Side-chain swaps in a nanobody against an SseB N-terminal domain protein

The surface covered by this nanobody was mostly helical, with two strand residues and a few loop residues completing it. It belonged to an SseB protein N-terminal domain-containing protein from Comamonadaceae, and it offered leucines, alanines, a proline and a phenylalanine alongside several polar side chains and a lysine.

Target sequence: MSSDILTALESKLQSAQQGQCSAPELFEEMLASQIIVLLDKPIAEDGRWDPTARPLTLNSPNGFAVMALFTMHEKAAPWVQQAPAHVHALFVDFAWIVRGLAPQVGLVINPGDALGLELQPETAQKLAVAARNLPTA

Starting nanobody: QVQLVESGGGLVQSGDSLRLSCTASGRIDDFLILGWYRQAPGKRRELVADILVRLVTSYADSVKGRFTISRDNTKDTVYLQMNSLKPEDTAVYYCNAEALFNYKQYWGKGTQVTVSS

Folding the sequences together gives this model.
Amino acid sequence: MSSDILTALESKLQSAQQGQCSAPELFEEMLASQIIVLLDKPIAEDGRWDPTARPLTLNSPNGFAVMALFTMHEKAAPWVQQAPAHVHALFVDFAWIVRGLAPQVGLVINPGDALGLELQPETAQKLAVAARNLPTA
Amino acid sequence: QVQLVESGGGLVQSGDSLRLSCTASGRIDDFLILGWYRQAPGKRRELVADILVRLVTSYADSVKGRFTISRDNTKDTVYLQMNSLKPEDTAVYYCNAEALFNYKQYWGKGTQVTVSS
Repeated sequence: MSSDILTALESKLQSAQQGQCSAPELFEEMLASQIIVLLDKPIAEDGRWDPTARPLTLNSPNGFAVMALFTMHEKAAPWVQQAPAHVHALFVDFAWIVRGLAPQVGLVINPGDALGLELQPETAQKLAVAARNLPTA
Repeated sequence: QVQLVESGGGLVQSGDSLRLSCTASGRIDDFLILGWYRQAPGKRRELVADILVRLVTSYADSVKGRFTISRDNTKDTVYLQMNSLKPEDTAVYYCNAEALFNYKQYWGKGTQVTVSS
């Protein structure tokens, strides 16, 4: 509760919102980060994403579907209550998420939270290109 | 509010090169996407090239290998180097910037490029 220590990604998000961190700095941090996805099936026994599990997907007011991602469990908690089928949290590399994202789907980090960011589908697809061009993950 | 000012357009011959510049009134590192669009008479505006932050450049198929987008943060300027120009490249070229958090887009007024045979 009183432990309001920000993750590295959250610190960059906050700084970017305040104009103290550039967009490139934020995106470099994002591509190097793990992030929480909420799944509709239990995590596989080997700790991996069950290939039949679907991630929590929301409808953006900007007219496209977005996969919901969370920087920490506290950001995800309200959504577990609103979408009780999606209760299985998994940390996943952000770079891996964008490489696998369907072309018409965007991303939203920390939906409904002050430390949020929405990326439209075209932007997410460009990030997938950047993620594939990173030196060996 | 950010203003974008294009320069470098003109009339050239087929096969020539031109370099377009777009200077921003603010820091270009504050934008998610910087890019160039063009609109030929009677056609819709189309993307020519863009840069996602400092990570990814993308090009329309019709200009790949001939055009290069680049940026210079010390001058807050985005460039489009256009080589091997063709009459089909004739258009008004517009600079575009997209904000990081709200999808707000800023457009320049455009610069005319005309390529004669």

Residues are numbered sequentially along each chain, not by an antibody scheme. Of the nanobody's three binding loops, CDR1 lay near target S22 to F27, CDR2 spanned the target helices bearing P24 and K126, and CDR3 reached from target A16 to the region around L117.

Every structure and binding outcome here came from computation, and none was measured. Each candidate was made from, and compared with, the best design so far, called the reference.

1. The model said that D29→S, in CDR1, greatly weakened the interface. Binder D29 had rested against target S22 and P24 and made a backbone-to-backbone hydrogen bond with A23. With serine, no reliable complex was predicted. Serine has the same backbone groups, so the loss of the aspartate side chain was the likelier cause. The starting design remained the reference.

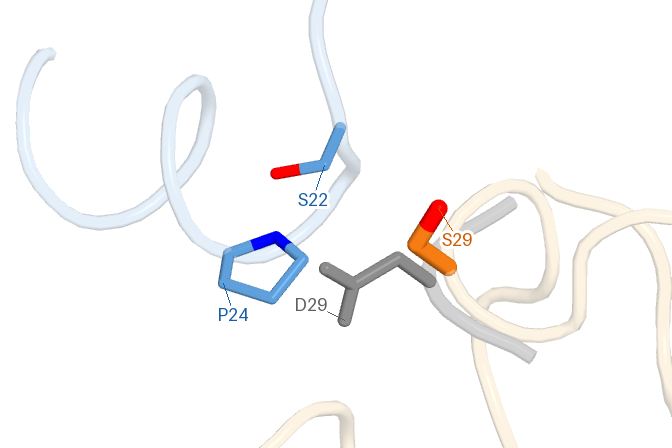
D29→S beside target S22 and P24, with the old side chain gray, the new one orange and target residues blue. In every panel, a dashed line is a polar contact in that particular model; the discussion ignores those that don't recur across predictions.

2. Relative to the reference, V56→P in CDR2 made the nanobody a much poorer predicted binder. The valine had lain against target V129 and A130, whereas the candidate could not be placed with confidence. Proline restricts the backbone and removes an amide hydrogen, which may have distorted the loop.

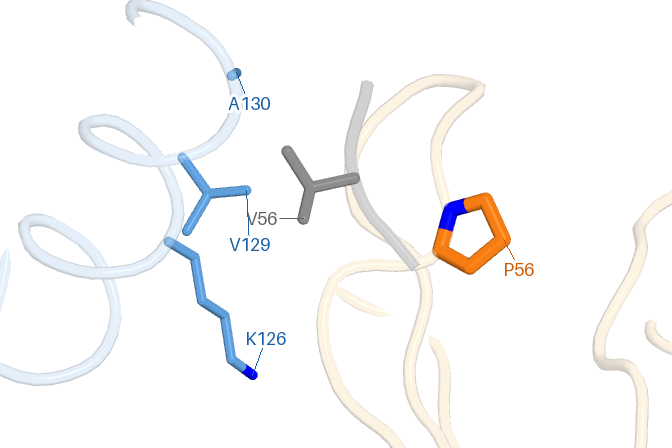
V56→P, laid onto the reference pose, near target K126, V129 and A130.

3. For R54→E in CDR2, the model expected binding to rise. Both side chains touched target P24. Elsewhere, binder L55 gained a contact with target A130, and binder D29 lost its contact with P24. This suggested a small resettling of the loops, although the contacts did not explain why reversing the charge helped. The candidate became the reference.

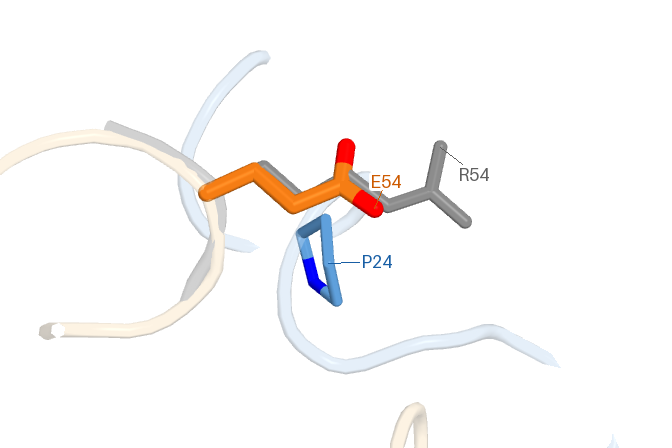
R54→E beside target P24.

4. The candidate carrying V53→F, E54→L and V56→K was classed as strongly reducing predicted affinity. In the reference CDR2, V53 had nestled among target A23, P24 and F27, E54 had met P24, and V56 had covered V129 and A130. No dependable pose emerged. Crowding by phenylalanine or a lysine charge on a nonpolar patch could have been responsible, but no swap was isolated.

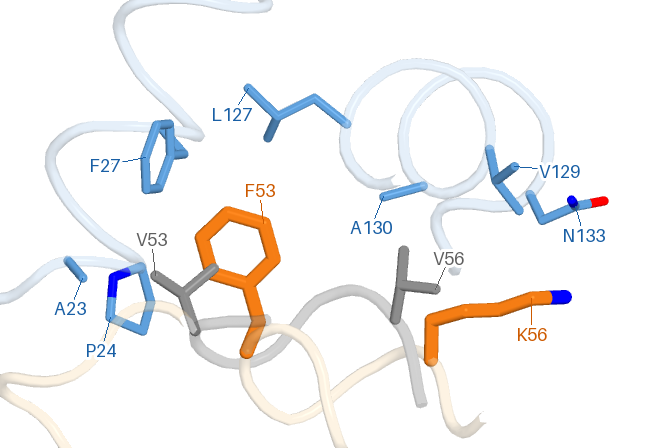
V53→F and V56→K among target residues including A23, P24, F27, V129 and A130.

5. According to the model, S58→T in CDR2 with Y103→G and Q105→N in CDR3 weakened the interface severely. Binder Y103 had contacted target N62, E118 and Q120 and hydrogen-bonded to E118. Binder S58 had only grazed target K126, and Q105 had no lasting partner. The candidate's placement was uncertain. Glycine may have loosened CDR3, though its effect could not be separated from the other two.

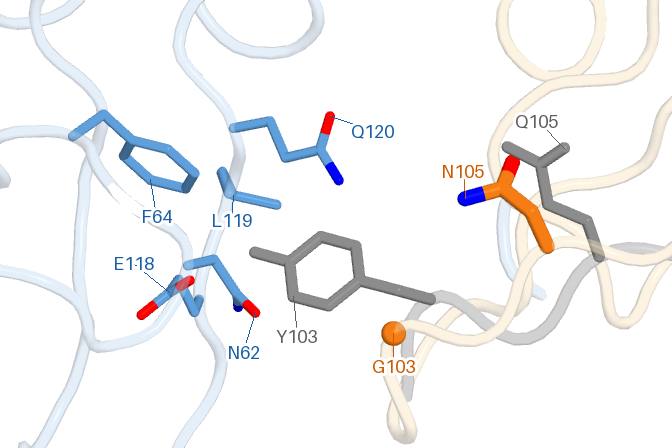
Y103→G and Q105→N near target N62, F64, E118, L119 and Q120.

6. Compared with the reference, L55→Y in CDR2 gave a far poorer binder in the prediction. The leucine had leaned on target A130, and the tyrosine version found no convincing fit. A broad, rigid ring ending in a hydroxyl was perhaps too large or too polar for this spot on the helix.

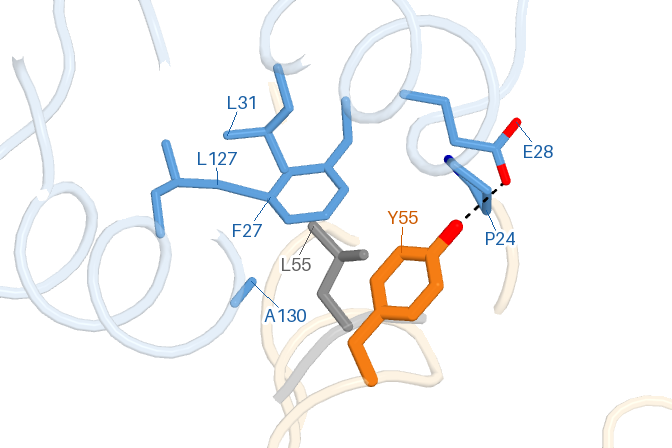
L55→Y with target P24, F27, E28, L31, L127 and A130.

7. For V56→T in CDR2 with Y103→N and K104→V in CDR3, binding was expected to rise. Binder T56 kept the contact with target V129, traded A130 for K126, and hydrogen-bonded to the K126 backbone. Binder N103 only brushed the tyrosine's former partners, and position 104 had no steady contact before or after. The tyrosine's contacts were therefore dispensable in this combination. All three swaps entered the reference.

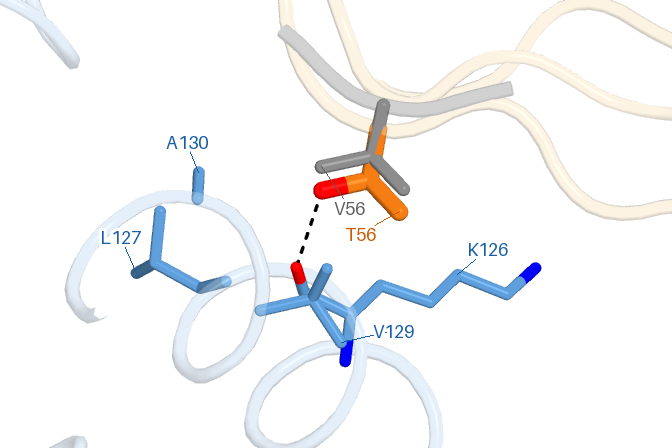
V56→T beside target K126, L127, V129 and A130.

8. The CDR3 swap F101→H was predicted to be strongly affinity-reducing. The phenyl ring had sat against target A16, Q17 and L117, and with histidine the model could not settle on a complex. The smaller, more polar ring was probably a poor substitute on a patch lined in part by alanine and leucine.

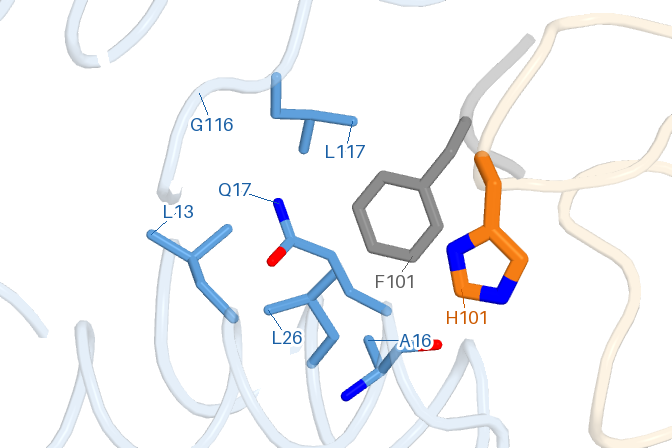
F101→H with target L13, A16, Q17, L26, G116 and L117.

9. The model indicated that the reversal T56→V weakened the interface. Valine again touched target V129 and A130, but gave up both the packing and the hydrogen bond with K126. This isolated one swap from candidate 7. The two side chains are similar in shape, so threonine's advantage plausibly came from its hydroxyl, and T56 was retained.

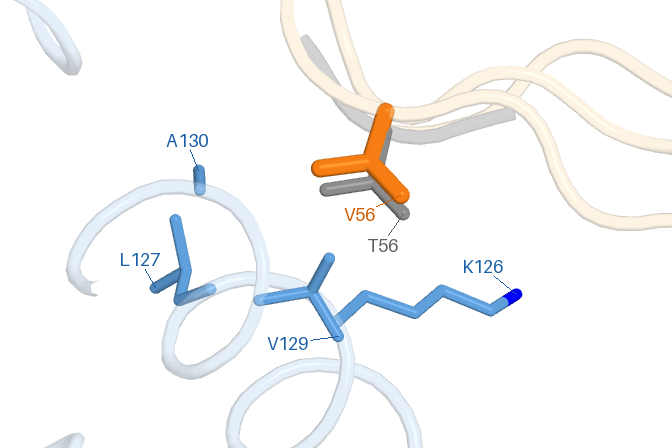
T56→V beside target K126, L127, V129 and A130.

10. Against the reference, D50→N, L52→D and L55→R together made a much poorer modelled binder. In CDR2, D50 had formed a salt bridge with target K126, L52 had lain along K126 and L127, and L55 had met A130. No trustworthy pose remained. The swaps removed an ion pair and put charges in place of two hydrophobic side chains, and any of these changes might have been costly.

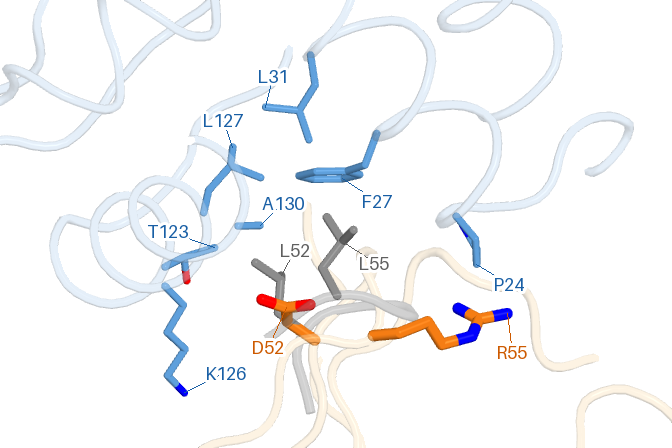
L52→D and L55→R, laid onto the reference pose, near target residues including F27, K126, L127 and A130.

11. For E54→D, the model expected binding to fall sharply. Binder E54 had touched target P24, whereas the aspartate candidate had no well-defined placement. Both residues are acidic, so negative charge alone could not account for the gain in candidate 3. Glutamate's extra methylene may have supplied the reach needed to meet the proline ring.

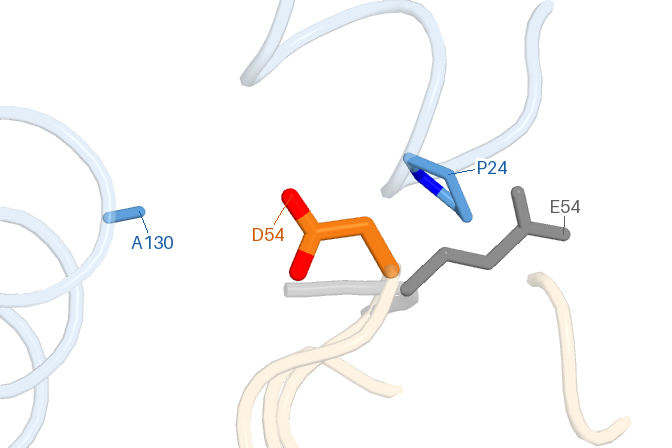
E54→D with target P24 and A130.

12. The combination of L52→F in CDR2 with L100→I and F101→I in CDR3 was classed as greatly lowering predicted affinity. Binder L52 had contacted target K126 and L127, L100 had met A23 and F27, and F101 had covered A16, Q17 and L117. The new complex could not be modelled reliably. All three positions stayed hydrophobic, which suggested that shape mattered at one or more of them.

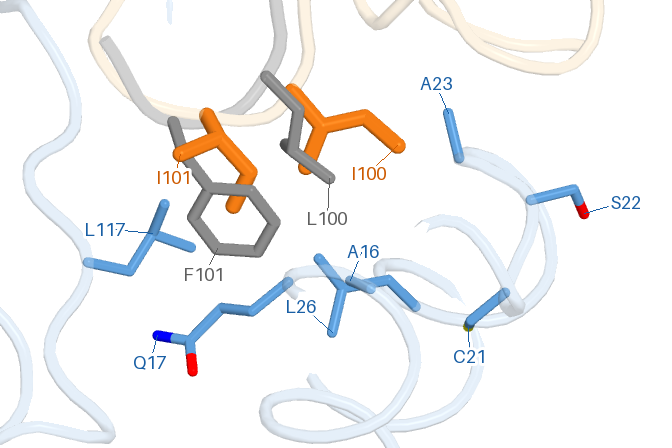
L100→I and F101→I among target residues including A16, Q17, A23, L26 and L117.

13. In the model, F101→Y greatly weakened the interface. Tyrosine still reached target Q17 and L117 but lost A16, while neighboring binder L100 exchanged target A23 for L117. The added hydroxyl may have been hard to accommodate, nudging this part of CDR3 out of position.

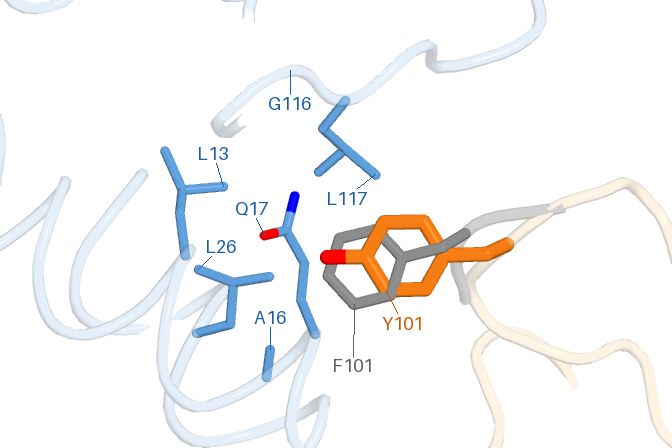
F101→Y with target L13, A16, Q17, L26, G116 and L117.

14. Relative to the reference, S58→H in CDR2 made a far poorer predicted binder. Serine had only skimmed target K126, and histidine made no steady contact. Nearby, however, binder T56 lost its hydrogen bond to the K126 backbone and its contact with target V129. The larger side chain seemed to act indirectly, by disturbing a neighbor.

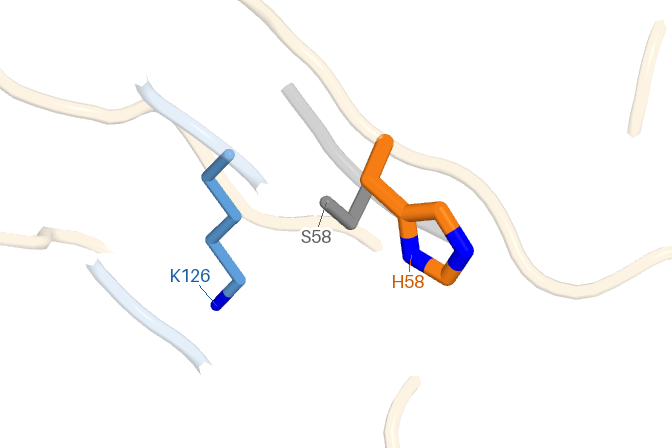
S58→H beside target K126.

15. For F101→W, binding was expected to fall, though less steeply than with histidine or tyrosine. Tryptophan kept target A16, Q17 and L117 and added L26, so the contacts alone did not explain the decline. Its largely nonpolar ring may have suited the patch chemically while fitting less comfortably than phenylalanine.

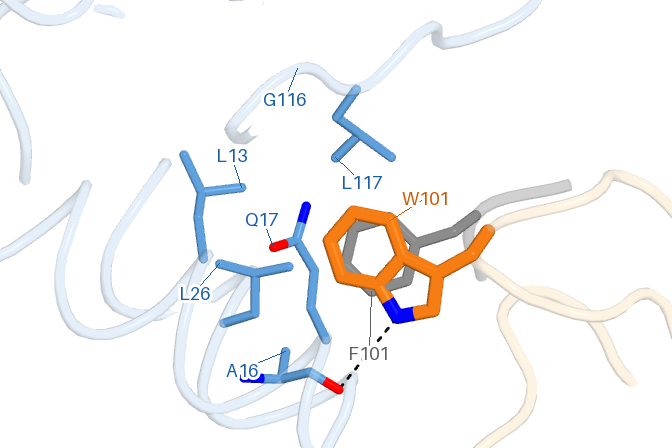
F101→W with target L13, A16, Q17, L26, G116 and L117.

16. The swap D29→S, now made in the current reference, was predicted to be affinity-reducing. This time a pose was obtained, in which serine kept the backbone hydrogen bond with target A23 but lost the contact with S22. The penalty was milder than in candidate 1, and it again pointed to a contribution from the aspartate side chain.

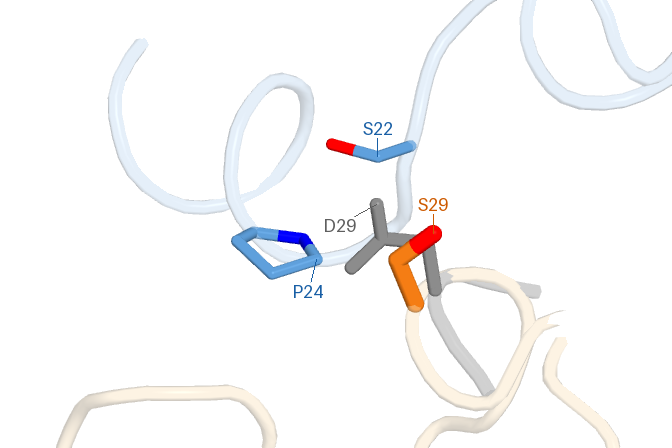
D29→S beside target S22 and P24.

17. The model said that D30→Q, in CDR1, strengthened the interface. Aspartate had scarcely reached target A23, whereas glutamine settled against G19 in a target loop. A longer, neutral side chain may have lain more easily on the backbone that glycine leaves exposed. The candidate became the reference.

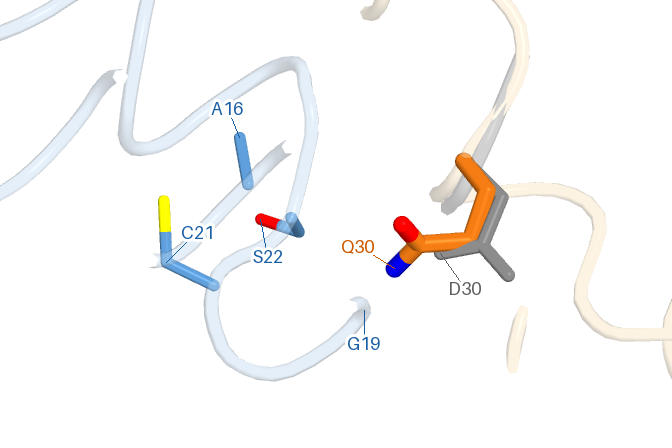
D30→Q with target A16, G19, C21 and S22.

18. Compared with the reference, L52→E and L55→S in CDR2 with L100→R in CDR3 gave a much poorer computed binder. The nanobody moved to a different pose. Its positions 52 and 55 lost their hold on target K126, L127 and A130. Position 100 left target A23 and F27 for W96 and G100, with a hydrogen bond to the W96 backbone. Replacing three leucines with polar or charged residues probably removed too much nonpolar contact to preserve the original site.

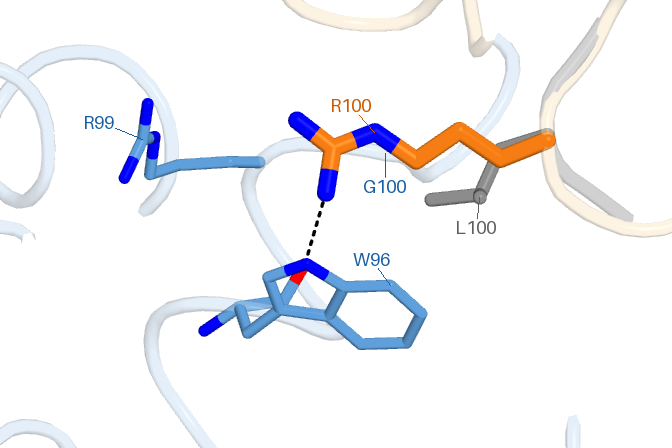
L100→R near target W96, R99 and G100, with the reference laid onto the candidate's pose.

The best design overall was candidate 17, which carried D30→Q, R54→E, V56→T, Y103→N and K104→V. It was predicted to bind far better than the starting nanobody, and its interface was modelled with confidence.

Final nanobody: QVQLVESGGGLVQSGDSLRLSCTASGRIDQFLILGWYRQAPGKRRELVADILVELTTSYADSVKGRFTISRDNTKDTVYLQMNSLKPEDTAVYYCNAEALFNNVQYWGKGTQVTVSS

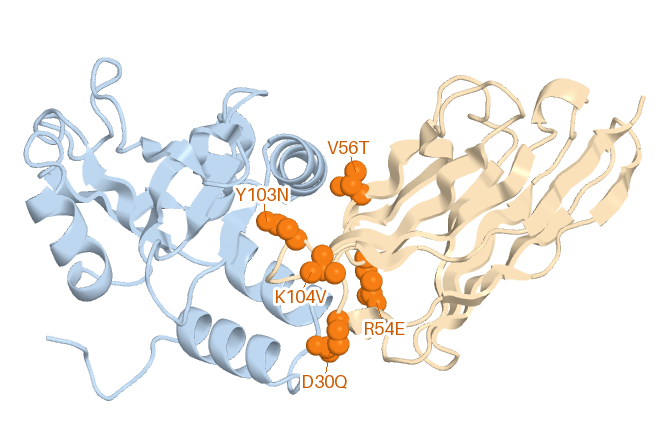
The final complex, with the target pale blue, the nanobody pale orange and side chains that differ from the start as orange spheres.

For this target, the predictions favored a closely fitted hydrophobic center. Binder F101 lay on target A16, Q17 and L117 and outperformed histidine, tyrosine and tryptophan, while binder L55 on target A130 outperformed tyrosine. Binder V53 and L100 covered target A23 and F27, and binder L52 met target K126 and L127, although these three were changed only in combinations. Binder L32, on target F27 and T123, was never varied.

Around that center, the predictions favored particular polar side chains on the binder: aspartate at 29 beside target S22, glutamine at 30 against G19, glutamate at 54 against P24, and threonine at 56 bonded to the K126 backbone. Serine was preferred to histidine at binder 58, and binder D50 kept its salt bridge to target K126, though its value was not tested alone. The changes to avoid were proline at 56, a shorter acid at 54, bulky rings at 55 or 58, and groups of swaps that put charges in place of the hydrophobic contacts.